# Substitutions in a minibinder against RlpA

The target was the bacterial probable endolytic peptidoglycan transglycosylase RlpA.

Target sequence: MIKHASKLLPFLLLALFASGCSSSSSKNPTAATDSYYQTGIASWYGGEYHGQPTASGEIFNKNAMTAAHRDLPFDTWIQVYNLENGYKIRVRINDRGPFVEGRIIDLSERAAEELGMKIAGLAQVGIEIVSGP

Starting binder sequence: DINKYNFDSSLKLLYEEFLKIKEEGGDKELLKLVEEEVNGFIERFEKQYEKLKDSEDEDDKLGAKAIKKAIKFLYSFRKKVRKEIAQ

In silico complex, binder last:
Amino acid sequence: MIKHASKLLPFLLLALFASGCSSSSSKNPTAATDSYYQTGIASWYGGEYHGQPTASGEIFNKNAMTAAHRDLPFDTWIQVYNLENGYKIRVRINDRGPFVEGRIIDLSERAAEELGMKIAGLAQVGIEIVSGP
Amino acid sequence: DINKYNFDSSLKLLYEEFLKIKEEGGDKELLKLVEEEVNGFIERFEKQYEKLKDSEDEDDKLGAKAIKKAIKFLYSFRKKVRKEIAQ
Repeated sequence: MIKHASKLLPFLLLALFASGCSSSSSKNPTAATDSYYQTGIASWYGGEYHGQPTASGEIFNKNAMTAAHRDLPFDTWIQVYNLENGYKIRVRINDRGPFVEGRIIDLSERAAEELGMKIAGLAQVGIEIVSGP
Repeated sequence: DINKYNFDSSLKLLYEEFLKIKEEGGDKELLKLVEEEVNGFIERFEKQYEKLKDSEDEDDKLGAKAIKKAIKFLYSFRKKVRKEIAQ
């Protein structure tokens, strides 16, 4: 019987996100730097979400430089570093998620393409906050 | 059911969590947290709808139509959550 444990985990993550960014089992910074706000795995949205509202209410545009993050306020700008290829991009947070352990950001299709990770589908990334809303 | 809609993953996740909470006995504190999140979606989506509903831009008209559908779903969802809280 695992009803209570499995029932609470994702919902507690939502509540914890409202209060802070402490829930991840994130690794210590790799050899790069301690300056990243967060490190983890990035993925990206499929085109089937194009034209649908995001969690902010903004209509998802797969060609816009936007992303989903669990905790950051909507309209936060971040820089995303692809730690595997050295590319970097800037995106604006307009959505919530991902809610999969180890994944910290879901990029728009264009952002994933410009970050050089669209075909691989996943990348190790670091993120820095550029500006708030 | 909810998988038939191309909703944002966080709304889909929230609805799936509601179903789990309901199946596991309807813990009222958890249901109240779900209701708070649904209210947040409604507030944000209604603000966005107001921005788009009178636009002459065709992409905005399509977005307004999509968000209106999502708002209808959200009101139905909230009604279900409130029903579970009440019993």

Nothing here was measured experimentally; the structures and the effects on binding are all computational predictions.

## 1. E17D

E17D, in binder helix 1, was predicted to be damaging relative to the starting design. The glutamate had rested against target P10, and with aspartate the binder could not be placed reliably. Aspartate keeps the charge but is one methylene shorter, which suggests that reach mattered here, although its weaker preference for helices may also have contributed. The starting sequence remained the working design.

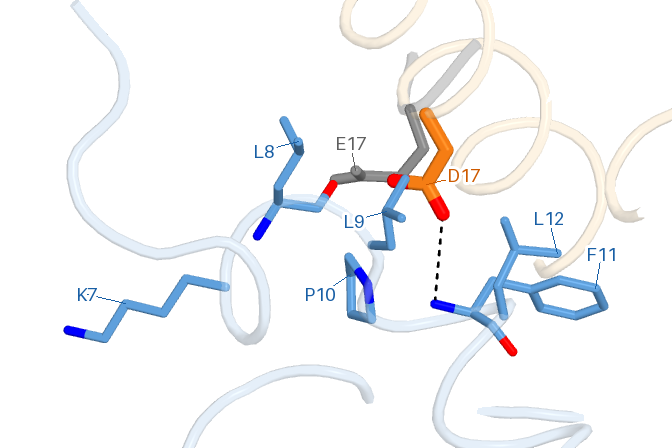
E17D near target K7, P10 and F11, with the old side chain in gray, the new one in orange and target residues in blue. The close-ups each come from a single predicted structure, whose polar contacts are dashed; only those that persist from model to model count as bonds in the text.

## 2. S10I

The helix 1 substitution S10I was computed to be strongly unfavorable and was dropped. The serine had sat against target loop residues R96 and F99, whereas the variant had no dependable binding mode. A bulky, β-branched side chain without a hydroxyl was probably a poor fit for this partly polar site.

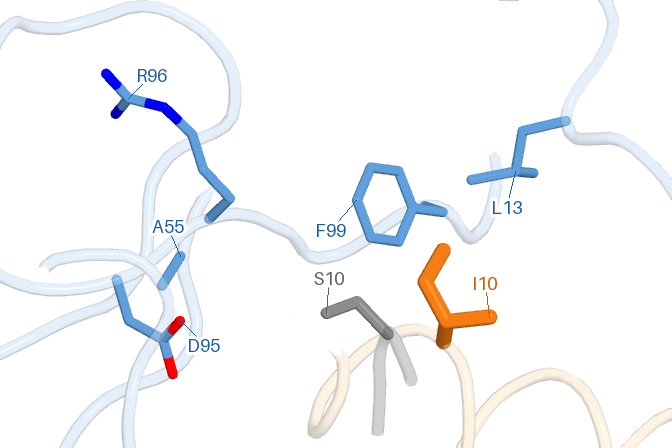
S10I with target D95, R96 and F99.

## 3. I21V, E24M and D27L

Together, I21V, E24M and D27L were predicted to be damaging, and none was kept. Of the original binder residues, only E24 in helix 1 had a consistent partner, target K7; I21 in the same helix and D27 in the following loop had none. The modelled complex became uncertain. Losing an acid beside a lysine is a plausible cause, but the three effects could not be separated.

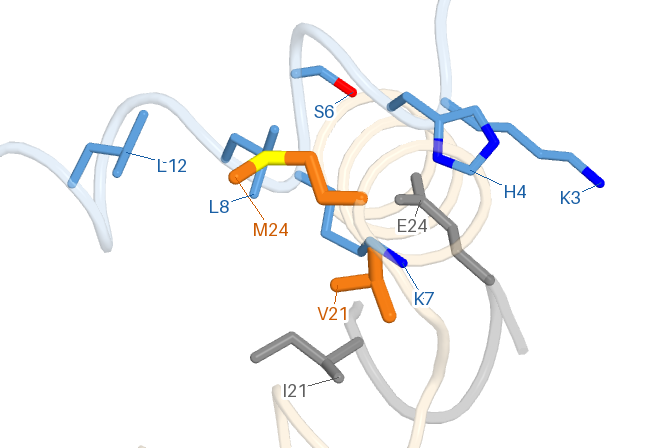
E24M and I21V, overlaid on the working design's pose, near target H4, K7 and L8.

## 4. S9Q, F45V and Q48L

The variant carrying S9Q, F45V and Q48L was computed to be highly unfavorable and was set aside. In binder helix 2, F45 had covered target P53, T54 and G57, while Q48 lay against G57 and E58. Binder S9, in helix 1, had no regular contact. No convincing complex emerged, perhaps because valine could not cover the strand surface as a ring did, though the other substitutions may have shared the blame.

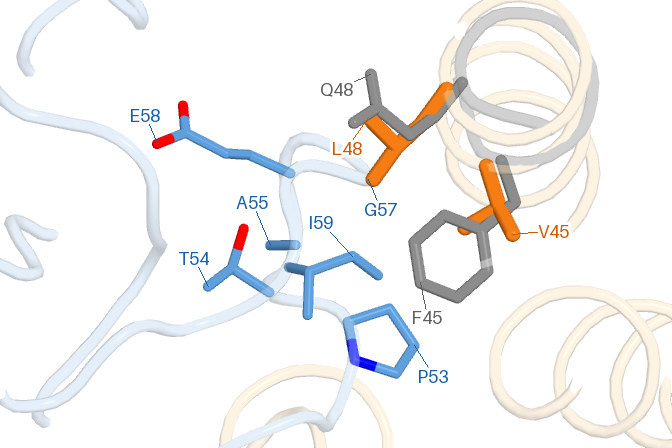
Q48L and F45V, superposed on the working design's pose, with target P53, T54, G57 and E58.

## 5. D8K, L30F and R44D

Combining D8K, L30F and R44D was predicted to be severely damaging, so the working design stayed as it was. In helix 2, binder R44 had hydrogen-bonded to the backbone of target A55 and leaned on S56 and F74, while binder L30 touched target F11. Binder loop residue D8 had only grazed target R96.

The variant's placement was unreliable. Aspartate cannot reproduce arginine's reach or its hydrogen-bond donors, and a lysine near target R96 might be repelled, but neither explanation was isolated here.

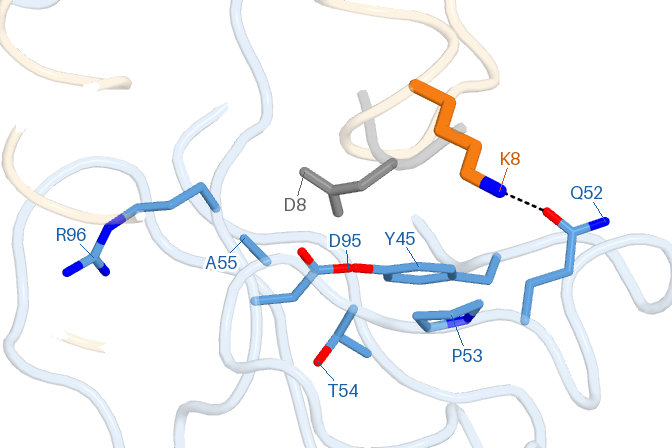
D8K among target T54, A55, D95 and R96.

## 6. R44A

On its own, R44A was computed to be unfavorable and was not retained. Alanine removed the long side chain that had met the target's A55 backbone, S56 and F74, and the binder no longer had a well-defined position. Since alanine suits a helix, lost interactions seem a likelier cause than disruption of helix 2.

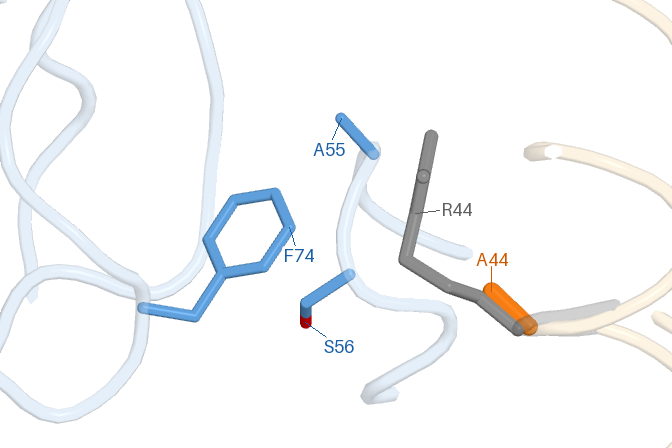
R44A, laid onto the working design's pose, beside target A55, S56 and F74.

## 7. E24K

The charge reversal E24K was predicted to be damaging, and the glutamate stayed. It had contacted target K7 from helix 1, so lysine would have put two positive charges close together. That reading also fits the earlier variant containing E24M, which removed the acid, but neither gave a structure trustworthy enough to confirm it.

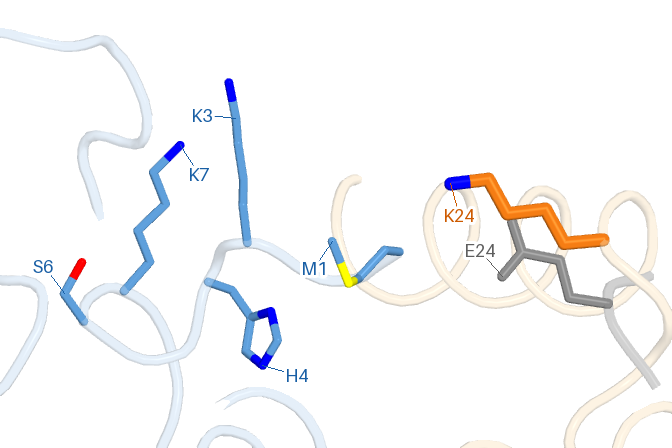
E24K near target K3, H4 and K7.

## 8. E17D, F45N and L52N

E17D, F45N and L52N were computed to be very unfavorable as a group, and were discarded. E17D, beside target P10, had already carried a cost alone. The two asparagines also replaced hydrophobic helix 2 residues: F45, which met target P53, T54 and G57, and L52, which met target I59. The complex could not be modelled with confidence, and small polar amides were probably poor partners for the target's proline and isoleucine.

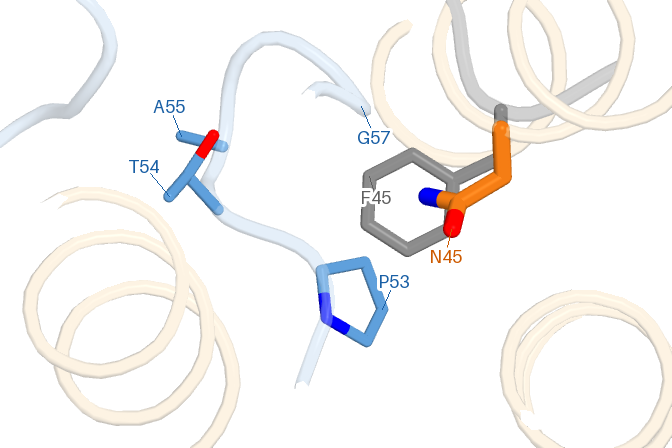
F45N, overlaid on the working design's pose, with target P53, T54 and G57.

## 9. K20E

K20E, in helix 1, was predicted to be advantageous and entered the working design. Both the lysine and the glutamate only brushed target K7, but the binder shifted. Binder L13 gained a contact with target P10 and binder L14 reached target F11 and L12, while binder S10 lost target R96.

Replacing a like charge near K7 with an opposite one may have let helix 1 settle against the target's hydrophobic N-terminal segment. The slight direct contact did not itself explain the gain.

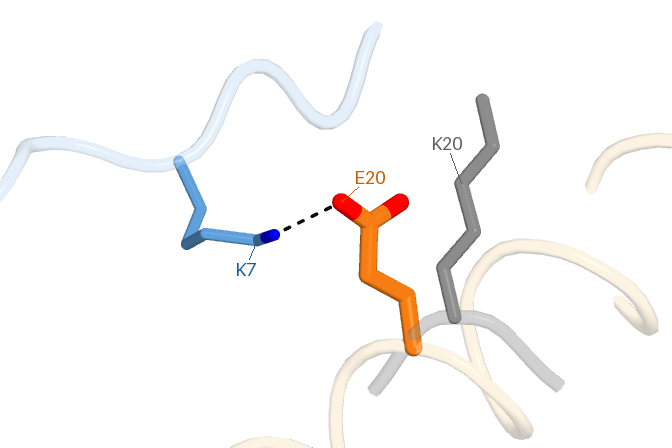
K20E beside target K7.

## 10. N6Q, E17L and Q48Y

Against the new working design, N6Q, E17L and Q48Y were jointly predicted to be highly damaging, and were not carried forward. Binder loop residue N6 had hydrogen-bonded to the backbone of target E48. Binder E17 by then lay against target L9 and F11 and bonded to the backbone of F11 and L12, while binder Q48 still met target G57 and E58.

No reliable arrangement was found for the variant. Leucine cannot make side-chain hydrogen bonds, glutamine would move the amide at position 6, and tyrosine might crowd the target strand; any of these could have contributed.

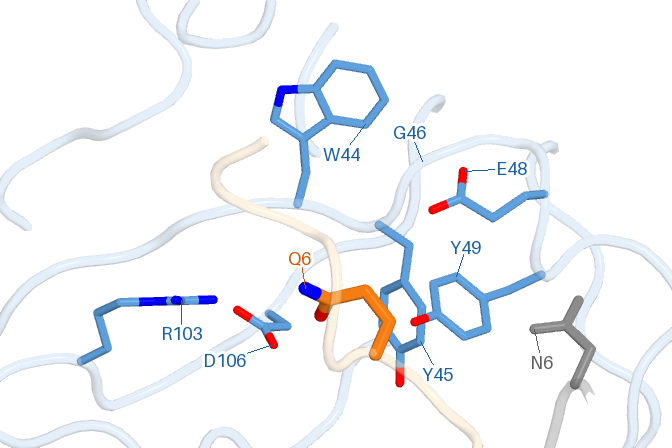
N6Q, superposed on the working design's pose, near target Y45, E48 and Y49.

## 11. D59F

In helix 3, D59F was computed to be strongly favorable and joined K20E in the working design. The aspartate had made no lasting target contact, whereas the phenylalanine lay against target H50, G51, I59 and N61. Binder L62 also picked up target G51 and binder E17 reached target L8, although binder E24 lost its packing against target K7.

The ring probably buried a surface that a short, charged side chain could not use, giving helix 3 a larger share of the interface.

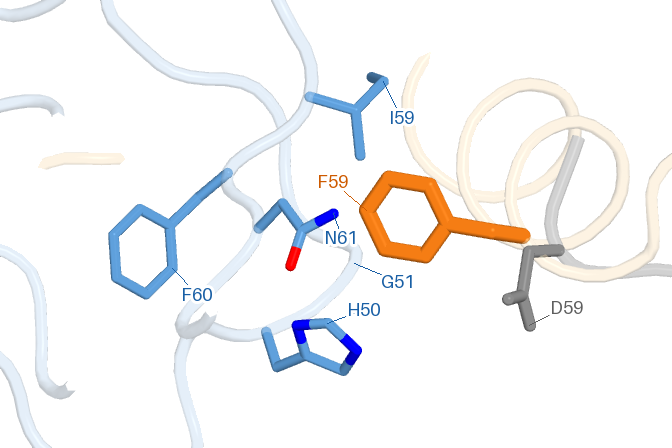
D59F with target H50, G51, I59 and N61.

## 12. D8W, L52Y and F59E

The combination of D8W, L52Y and F59E was predicted to be severely damaging and was rejected. Binder D8 had contacted target T54, A55 and the like-charged D95, with a hydrogen bond to the A55 backbone; tryptophan merely skimmed target Q52. Tyrosine at binder position 52 lost the leucine's contact with target I59, and glutamate at 59 kept only a faint touch on target H50.

The binder moved, gaining contacts with target Y49 and H4, but its S10, L62 and I67 lost target F99, G51 and P53, respectively. Removing the ring at 59 probably accounted for part of the decline, given its effect alone.

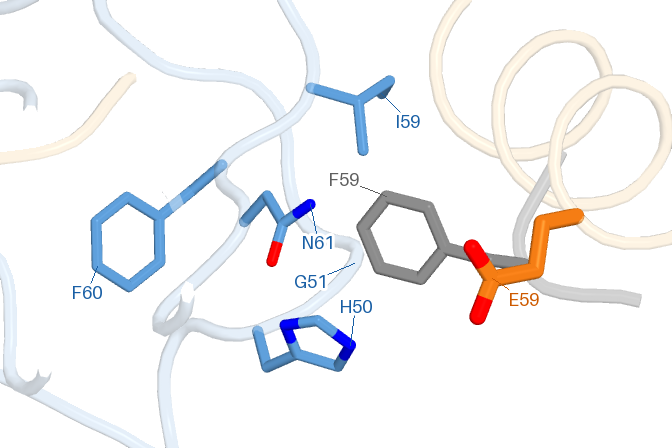
F59E near target H50, G51, I59 and N61.

## 13. E37V

E37V, in helix 2, was predicted to be tolerated, with essentially no net change. Glutamate had contacted target F11 and A15, and valine met F11 and L12. As the binder shifted, its E17 and I21 engaged target H4, the former with a hydrogen bond, while its S10, L13 and Q48 lost target F99, F11 and E58, respectively. The gains and losses apparently balanced, and the working design kept E37.

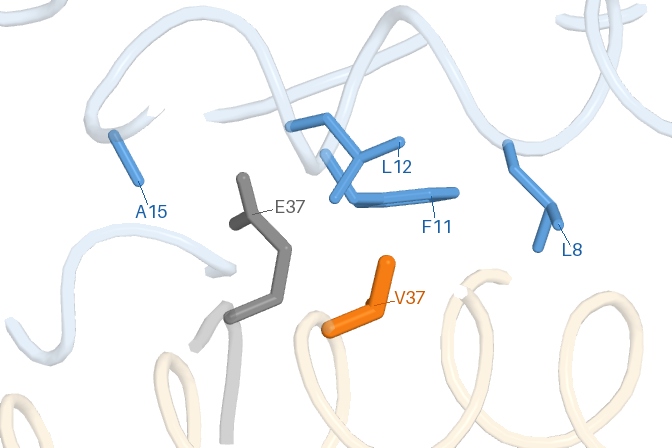
E37V alongside target F11, L12 and A15.

## 14. F45P

F45P was computed to be strongly unfavorable, and the phenylalanine stayed. Its ring had lain over target P53 and G57, and the proline variant gave no credible docking arrangement. Proline both removes that surface and is likely to distort helix 2. The valine and asparagine variants were also consistent with a need for the ring, though each carried other substitutions.

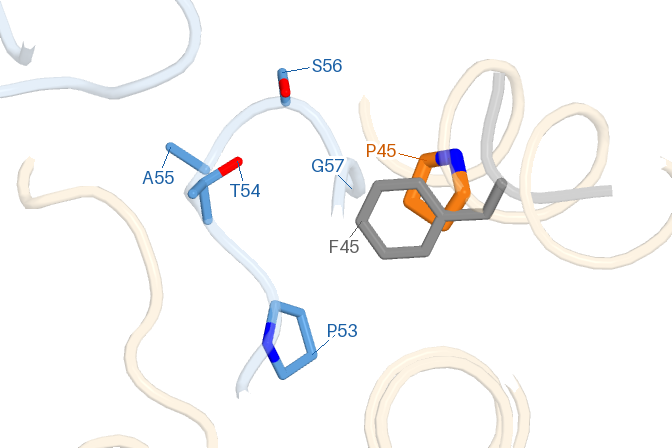
F45P with target P53, T54 and G57.

## 15. S9P

S9P was predicted to be advantageous and was added to the working design. Serine had made only glancing contact with target R96 and F99, whereas proline sat against target Y49. Elsewhere, binder E17 lost target L8 and binder E24 lost a hydrogen bond to target H4.

Position 9 lay at the start of helix 1, where proline is much easier to accommodate than within a helix. Its ring may have stiffened that turn while offering a nonpolar face to the tyrosine.

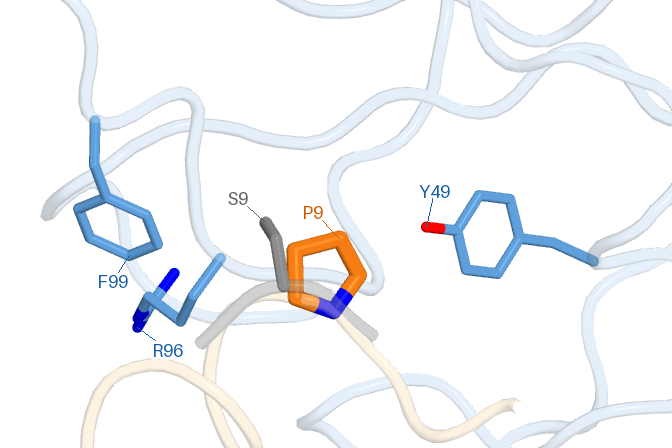
S9P near target Y49, R96 and F99.

## 16. D8M, L13F and E17Q

Taken together, D8M, L13F and E17Q were computed to be favorable, and all were kept. Binder D8 had touched target T54 and lain near the like-charged D95; methionine reached target Y45, Y49, Q52, T54 and F60. Binder F13 kept the leucine's contacts with target F11 and F99 but not P10. Binder Q17 rested on target L12, without the glutamate's packing on L9 and F11 or its backbone hydrogen bonds.

Nearby, binder P9 gained target Y45. Binder S10 exchanged target F11 and F99 for R96 and a hydrogen bond to D95, and binder L14 lost target F11. Fitting a flexible, uncharged side chain among aromatics at position 8 is an attractive explanation, but no substitution could be credited individually.

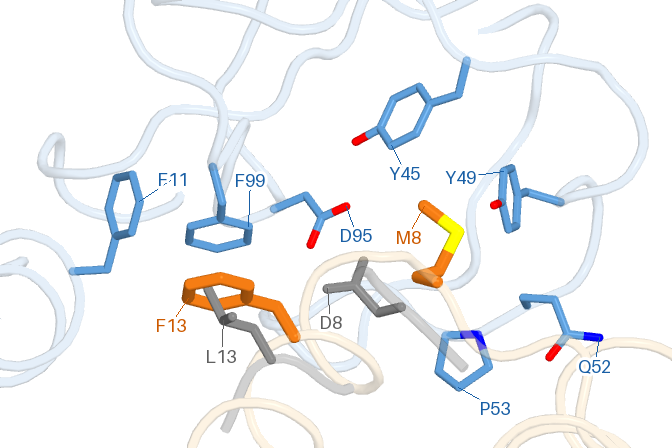
D8M and L13F with target F11, Y45, Y49, D95 and F99.

## The final design and what the target wants

The best design overall carried D8M, S9P, L13F, E17Q, K20E and D59F, and was computed to be far more favorable than the start, with a confidently modelled interface.

Final binder sequence: DINKYNFMPSLKFLYEQFLEIKEEGGDKELLKLVEEEVNGFIERFEKQYEKLKDSEDEFDKLGAKAIKKAIKFLYSFRKKVRKEIAQ

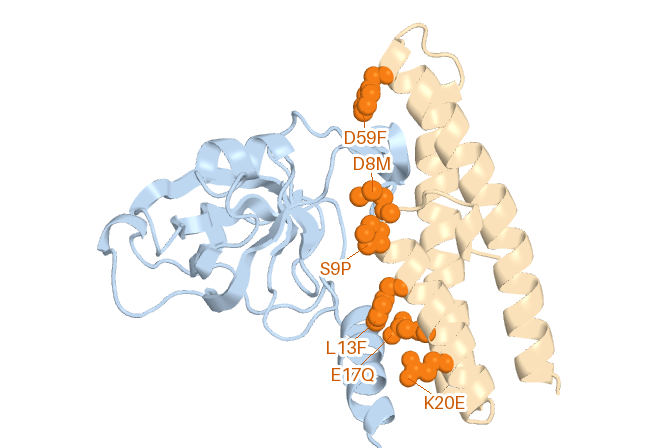
The whole final complex, with the target in pale blue, the binder in pale orange and side chains that differ from the start as orange spheres.

The predictions favored hydrophobic cover over the target's H50 to N61 stretch. Binder F45 lay on target P53, T54 and G57, and binder F59 on target H50, I59 and N61, supported by binder F41, L52, L62 and I67. Polar anchors accompanied them: a long donor, binder R44, bonded to the target A55 backbone, and binder N6, never varied alone, bonded to the target E48 backbone.

Around the start of helix 1, the models favored proline at 9 against the target's tyrosines and a small polar residue at 10 beside target D95 and R96. Methionine at 8, phenylalanine at 13 and glutamine at 17 were favored as a set. Toward the target's basic N-terminus, glutamate was preferred to lysine at binder positions 20 and 24, while position 37 accepted either glutamate or valine.

The predictions argued against branched bulk at 10, a short acid at 17, truncation at 44, proline at 45, and an acid in place of the ring at 59.